# Reading the interface of a minibinder against an actin-like protein

The target is an actin-like protein N-terminal domain-containing protein from an unclassified Asticcacaulis.

Target sequence: MPSEPVYSRAVITIDSHKAQITRLNHDSHHSHLIRASGKSTPQHNSDVRHVHEFFAAVCDDLTGLEQVLVTGGHSGLSEFRHYVTSHRPALVNRIVGYETVNDPTEGQRVAFGRAYFDKIRDGLVP

Starting binder, 63 residues: MSEYEKIDYSKWTDEELERAYRRRKRYYDELRRDGLPNPEQQRKLERIFEIILKGLRKAMRAR

Folding the sequences together gives this model.
Amino acid sequence: MPSEPVYSRAVITIDSHKAQITRLNHDSHHSHLIRASGKSTPQHNSDVRHVHEFFAAVCDDLTGLEQVLVTGGHSGLSEFRHYVTSHRPALVNRIVGYETVNDPTEGQRVAFGRAYFDKIRDGLVP
Amino acid sequence: MSEYEKIDYSKWTDEELERAYRRRKRYYDELRRDGLPNPEQQRKLERIFEIILKGLRKAMRAR
């Protein structure tokens, strides 16, 4: 069998309700969506627990990637960054940046990620 | 460089973005086949990447 595409990099667009995850390399890309589940509770602790369960699912999906670029709205990025820093220290060094965006297309995510990752690679290694 | 600064990526289709990437990658792969870019070529690539990122960031924030 020909080997499946290997993705070591991803660009994600995330808020407290969903994450679009686009894995990519120089030749191909693949996207999928993770949605938060069962979040309509009025109590404060229940709301935090649902968001953290969602962020945990996202971080689990990112396990094994070498580089991740996180995009989203300002508040969603702040909440996700806080969660990662607090609960997922192994992921902290894999996240190469946090970028504010507003609902990018898959093609925009791919193009941005490719340029972002290519700049890091070439700018750090002559 | 001025040509990259004039691009409004918010008006580009996903297919146009993909074609532009493929052209850039082809040029870059040719440089790598011949060895690492010389310092002048590397500076030009860094500027191009920064301009492209600025334009894409603008397009992605415009919504």

The site centres on a target helix running from Glu106 to Asp122. Its nonpolar face (Ala111, Phe112, Ala115, Tyr116) is bordered by charged residues, including Arg114, Asp118 and Lys119. A strand and loop (Glu99 to Thr105) lead into it, and another target loop carries His26 and Asp27. The binder lays two helices across this surface, the second covering most of the nonpolar face.

All structures and binding changes here are computational predictions, not experimental observations. Each mutant is made from and compared with the parent, the best design so far.

## 1. L36V + I52F

Binder Leu36, in a loop, rests on target Pro126, while Ile52 in the second helix only grazes target Ala115. The mutant comes out ahead in the prediction and becomes the parent. Val36 has no lasting contact, but Phe52 covers target Ala111 and Ala115. Elsewhere, binder Tyr21 gains a hydrogen bond to target Asp118, and binder Glu18 loses its salt bridge to target Arg114. Small alanines plausibly leave room for a large ring, though neither change is tested alone.

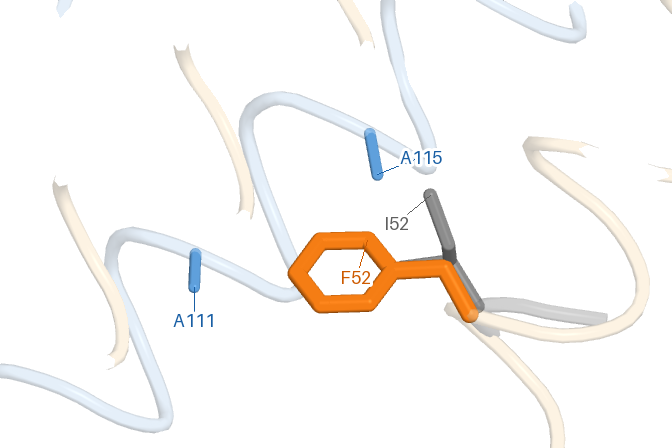
I52F beside target Ala111 and Ala115, with the old side chain gray, the new one orange and target residues blue. Here and below, any dashes link polar atoms that lie close in one sampled model; the text goes by what most predictions agree on, which may be fewer bonds.

## 2. F52M + L53N

Binder Phe52 covers the two target alanines, and Leu53 lies against target Phe112, Ala115 and Tyr116. Computed binding drops sharply, so the parent stays. The model cannot place this mutant reliably. Burying a polar asparagine on a nonpolar face is a likely cost, and losing the ring may add to it.

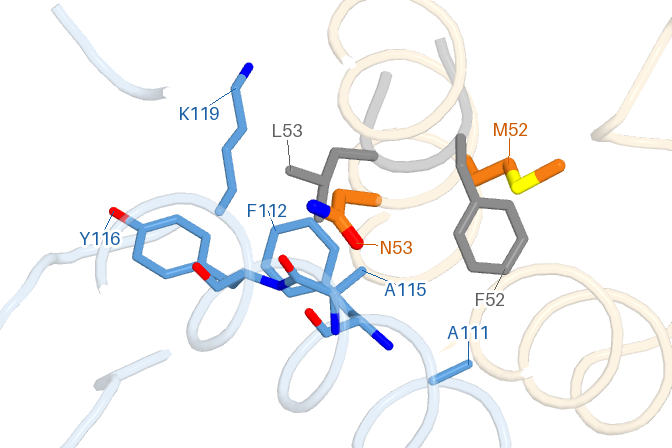
L53N and F52M laid onto the parent's pose, near target Ala111, Phe112, Ala115 and Tyr116.

## 3. K25L + M60N

Lys25, in the binder's first helix, touches target His26 and Asp118. Met60, late in the second, nestles among target Val101, Pro104, Gln108 and Phe112. This pair ranks far lower and is dropped. Leu25 keeps only His26, while Asn60 keeps Val101 and a backbone hydrogen bond to target Asn102. A short polar side chain probably leaves this largely nonpolar pocket underfilled.

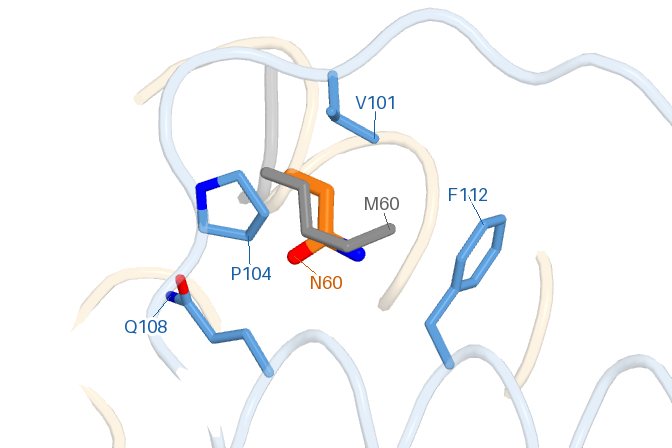
M60N among target Val101, Pro104, Gln108 and Phe112.

## 4. K25R + L53M

Binder Lys25 sits by target His26 and Asp118, and binder Leu53 on the nonpolar face. The prediction is about level, and the parent stands. Met53 meets the same residues as leucine, suggesting some freedom in hydrophobic shape. Arg25 forms salt bridges with target Asp118 and Asp122 but approaches the positive target Arg121, and binder Tyr28 loses a hydrogen bond to Asp122. These effects may cancel.

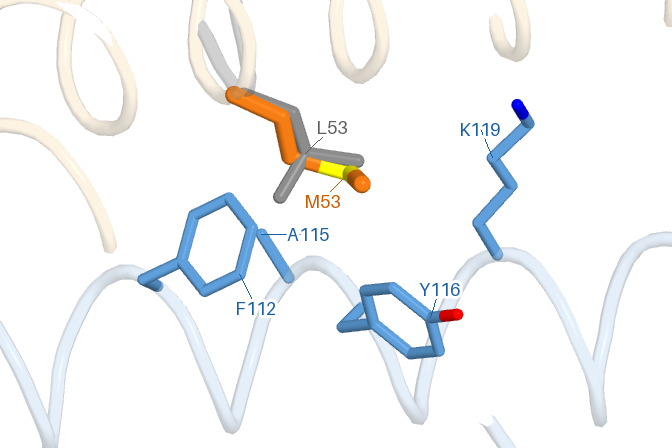
L53M against target Phe112, Ala115, Tyr116 and Lys119.

## 5. S10N + R61L

Binder Ser10, in a loop, brushes target Gln108. Arg61, ending the second helix, forms a salt bridge with target Glu99 and a hydrogen bond to the target backbone at Thr100. Computed binding goes down, and neither change is kept. Neither new residue holds a contact. Leucine cannot replace arginine's polar bonds, which may loosen the grip on the strand.

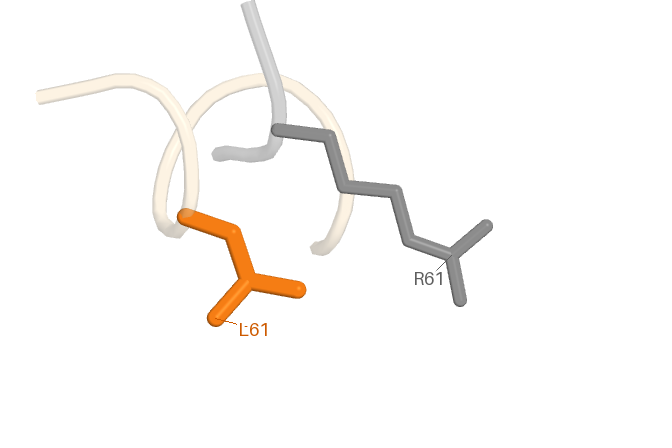
R61L, with the parent laid onto the mutant's pose and no target residue near enough to draw.

## 6. D14Y + R32K

Asp14, early in the binder's first helix, hydrogen-bonds to target Thr105 and the backbone of Gly107. Binder Arg32 just reaches target Asp122. The mutant comes out far behind in the prediction and is discarded. It docks differently, with neither new residue engaged. Aspartate suits the exposed backbone amides at the start of a target helix, a role bulky tyrosine probably cannot fill.

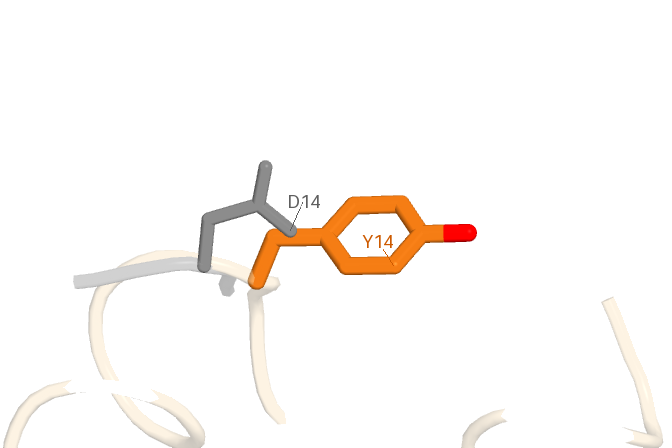
D14Y, with the parent laid onto the mutant's pose and no target residue within drawing range.

## 7. Y21N + F49G

Tyr21, in the binder's first helix, lies across target Arg114, Ala115 and Asp118 and hydrogen-bonds to the last. Phe49, in the second, also meets Ala115 and Asp118. The mutant ranks much lower, leaving the parent in place. Asn21 touches only target Ala111, and Gly49 holds nothing. Removing both rings likely uncovers the middle of the site.

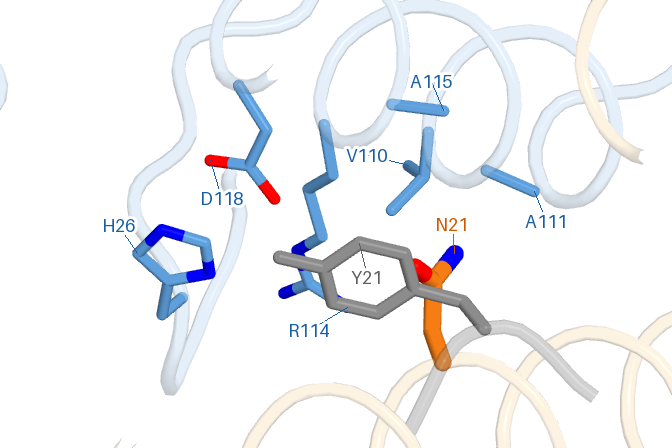
Y21N near target His26, Ala111, Arg114, Ala115 and Asp118.

## 8. D14E + L45K

Binder Asp14 bonds to target Thr105 and Gly107, while Leu45 in the second helix skims target Leu124. Computed binding falls steeply, and the parent remains. No dependable bound arrangement emerges. Glutamate keeps the charge but may be too long for the same hydrogen bonds, although the new lysine could also be responsible.

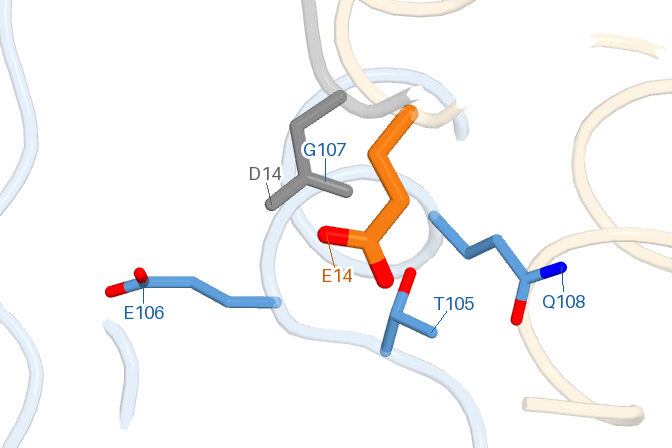
D14E laid onto the parent's pose, beside target Thr105, Glu106, Gly107 and Gln108.

## 9. R32I + M60L

Binder Arg32 lightly touches target Asp122, and binder Met60 fills the pocket by target Val101 and Phe112. The pair ranks far lower and is set aside. The binder shifts, and neither new residue keeps a steady contact. Hydrophobicity alone may be insufficient at position 60, since branched leucine lacks methionine's reach and flexibility.

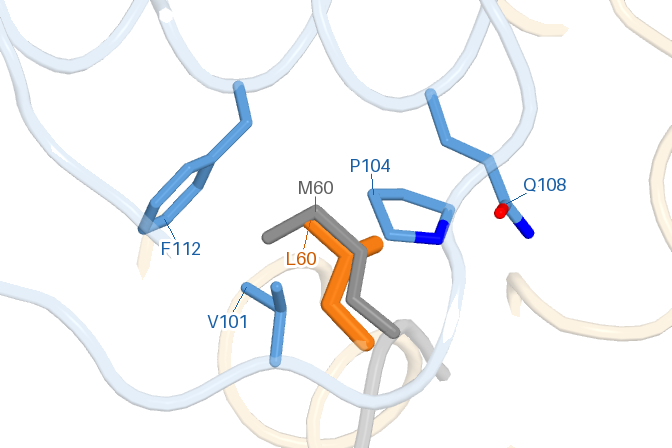
M60L with target Val101, Pro104, Gln108 and Phe112.

## 10. S10H + Y21H

Binder Ser10 grazes target Gln108, while binder Tyr21 spans target Arg114, Ala115 and Asp118. The prediction puts this mutant far behind, so the parent stays. His10 has no stable partner. His21 keeps Arg114 and bonds to the backbone of target His26, but gives up Ala115 and Asp118. As with asparagine, a shorter side chain seems unable to do tyrosine's job.

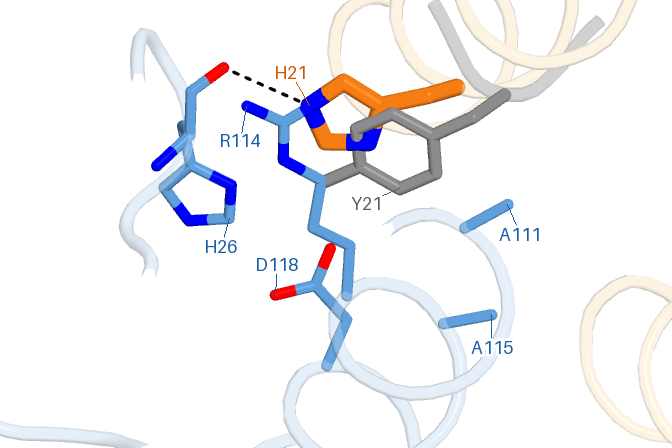
Y21H near target His26, Ala111, Arg114, Ala115 and Asp118.

## 11. R22A + L45E

Arg22, in the binder's first helix, hydrogen-bonds to the target backbone at His26 and Asp27, despite lying near target Arg114. Binder Leu45 skims target Leu124. Computed binding goes down, and the changes are dropped. The binder sits differently, with both new residues disengaged. The lost loop bonds may outweigh any relief of charge repulsion, and glutamate is a poor partner for leucine.

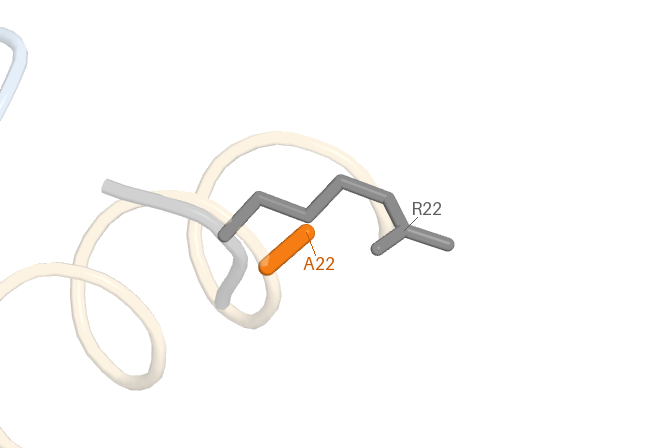
R22A, with the parent laid onto the mutant's pose and no target residue close enough to show.

## 12. K25Y + F49Y

Binder Lys25 touches target His26 and Asp118, and binder Phe49 meets target Ala115 and Asp118. This mutant ranks higher and becomes the parent. Tyr25 keeps lysine's partners. Tyr49 keeps phenylalanine's, reaches target Leu124 and adds a hydrogen bond to Asp118. Tyrosine plausibly suits this border between nonpolar and charged surface, though the gain cannot be assigned to either change alone.

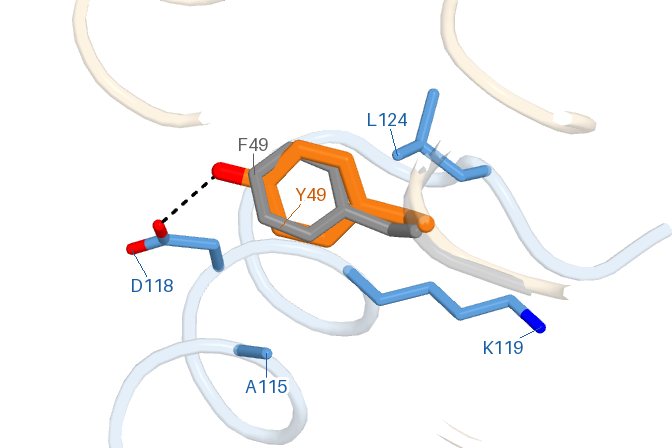
F49Y beside target Ala115, Asp118, Lys119 and Leu124.

## 13. Y28V + Q42R

Tyr28, in the binder's first helix, leans on target Asp122, whereas Gln42 in the second has no regular partner. Computed binding goes far down, and the parent is retained. The mutant's placement is too uncertain to read contacts. Valine may fall short of Asp122, or the added positive charge may be unfavorable.

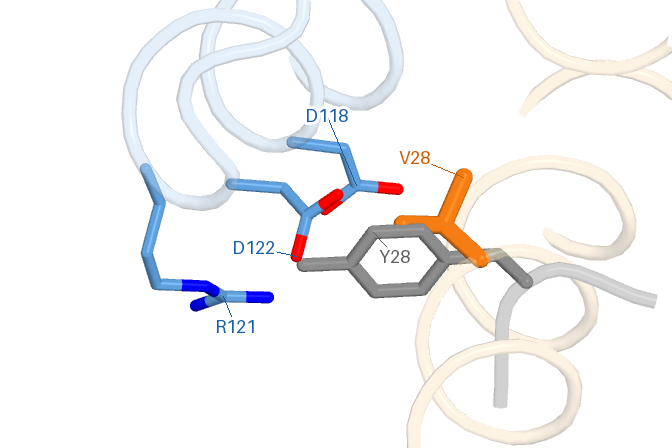
Y28V laid onto the parent's pose, near target Asp118, Arg121 and Asp122.

## 14. Y9F + Q42R

Binder Tyr9, in a loop, only brushes target Gln108, and binder Gln42 is unengaged. The mutant comes out far behind in the prediction and is not kept. It has no reliable docking, and the parent's contacts do not explain why. Q42R is shared with the previous mutant, making it a suspect, but it is not tested alone.

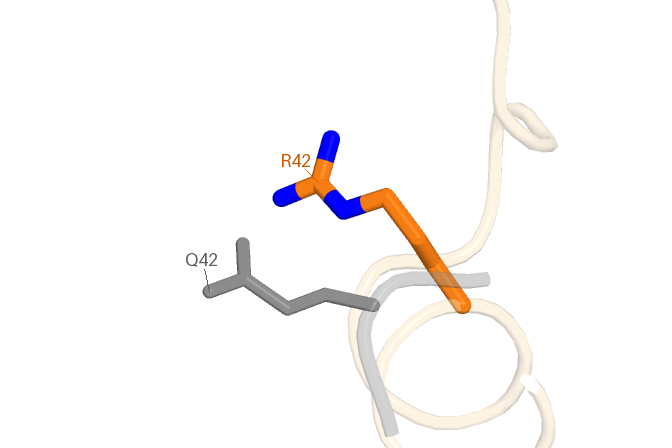
Q42R laid onto the parent's pose, with no target residue near enough to draw.

## 15. D14N + A59H

Binder Asp14 bonds to the backbone of target Gly107, and Ala59 in the second helix just reaches target Gln108. The pair ranks far lower, so the parent stands. The model settles on no clear complex. Histidine may crowd the interface, but tyrosine, glutamate and asparagine at position 14 all accompany large losses, suggesting that both aspartate's size and its charge matter.

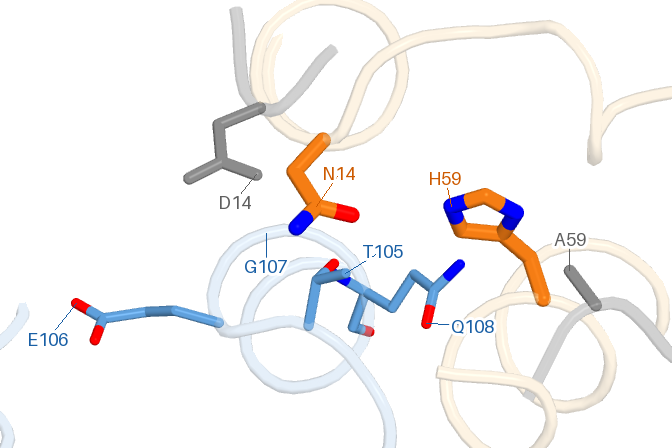
D14N and A59H laid onto the parent's pose, beside target Thr105, Glu106, Gly107 and Gln108.

## 16. R57Y + R61S

Binder Arg57 and Arg61, both in the second helix, form salt bridges with target Glu99. Arg57 also lies on target Phe112, and Arg61 bonds to the backbone of target Thr100. Computed binding drops heavily, and both changes are discarded. No trustworthy placement results, perhaps because neither replacement can hold the strand.

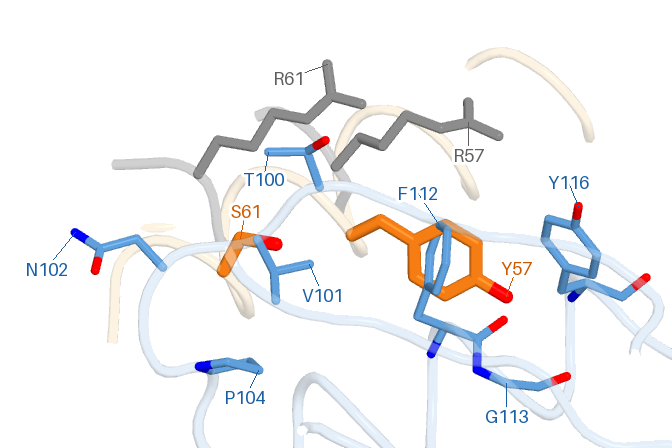
R61S and R57Y laid onto the parent's pose, near target Thr100, Val101, Phe112 and Tyr116.

## 17. L45I + R57H

Binder Leu45 now rests on target Leu124, while binder Arg57 engages target Glu99 and Phe112. The mutant ranks about the same, and the parent is kept. Ile45 preserves its contact. His57 touches Glu99 and Phe112 and takes over the hydrogen bond to target Thr100 from binder Arg61. Both salt bridges to Glu99 disappear, so holding the strand may matter more than charge pairing itself.

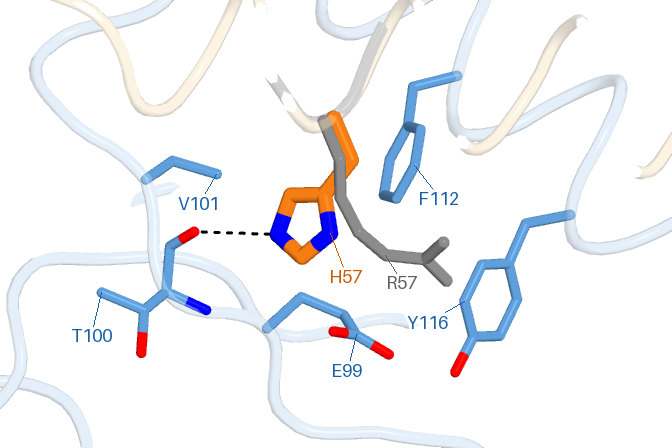
R57H among target Glu99, Thr100, Val101, Phe112 and Tyr116.

## 18. L53K + A62Q

Binder Leu53 sits against target Phe112, Ala115, Tyr116 and Lys119, while Ala62 in the binder's tail has no lasting contact. The prediction leaves this mutant far behind, and it is dropped. Its bound position is uncertain. Lysine would put a charge on the nonpolar face beside the positive Lys119, which is the likelier cause.

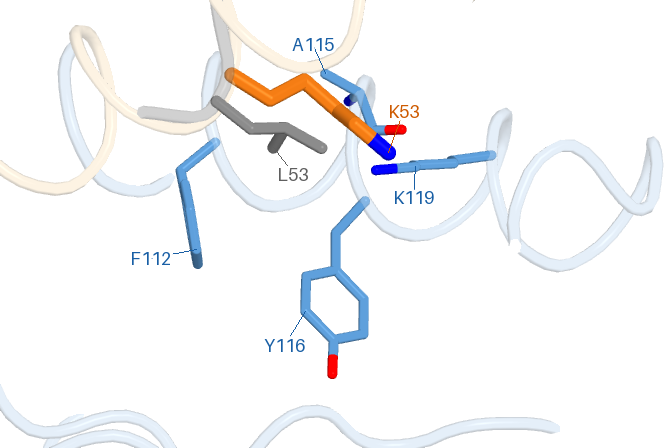
L53K laid onto the parent's pose, against target Phe112, Ala115, Tyr116 and Lys119.

## The resulting design and what the target wants

The best design is mutant 12, which carries K25Y + L36V + F49Y + I52F. It ranks higher than the start, and its interface is predicted with confidence.

Final sequence: MSEYEKIDYSKWTDEELERAYRRRYRYYDELRRDGVPNPEQQRKLERIYEIFLKGLRKAMRAR

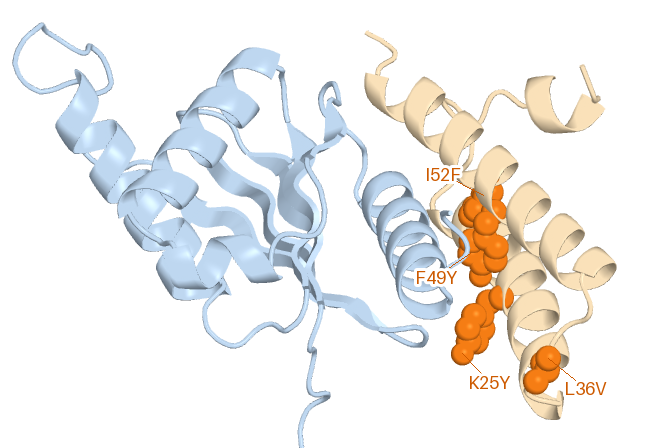
The whole final complex, with the target pale blue, the binder pale orange and the side chains that differ from the start as orange spheres.

Because every mutant pairs two changes, lessons about single positions are inferences. The predictions favor a hydrophobic centre, with binder Phe52, Leu53 and Leu56 covering the target's nonpolar face and Met60 reaching the pocket by target Val101 and Pro104. Methionine also appears acceptable at position 53. Beside this centre, they favor tyrosines at binder positions 21, 25 and 49 around target Asp118, with Tyr21 and Tyr49 supplying hydrogen bonds.

At the edges, they favor polar side chains that bond to the target backbone: a short, acidic Asp14 for target Gly107, Arg22 for target His26, and Arg61 or His57 for target Thr100.

The predictions argue against polar or charged residues at binder position 53, shorter side chains at 21 and 60, replacing Asp14, and removing both arginines at 57 and 61. Arginine at 42 also looks worth avoiding, although the contacts offer no reason.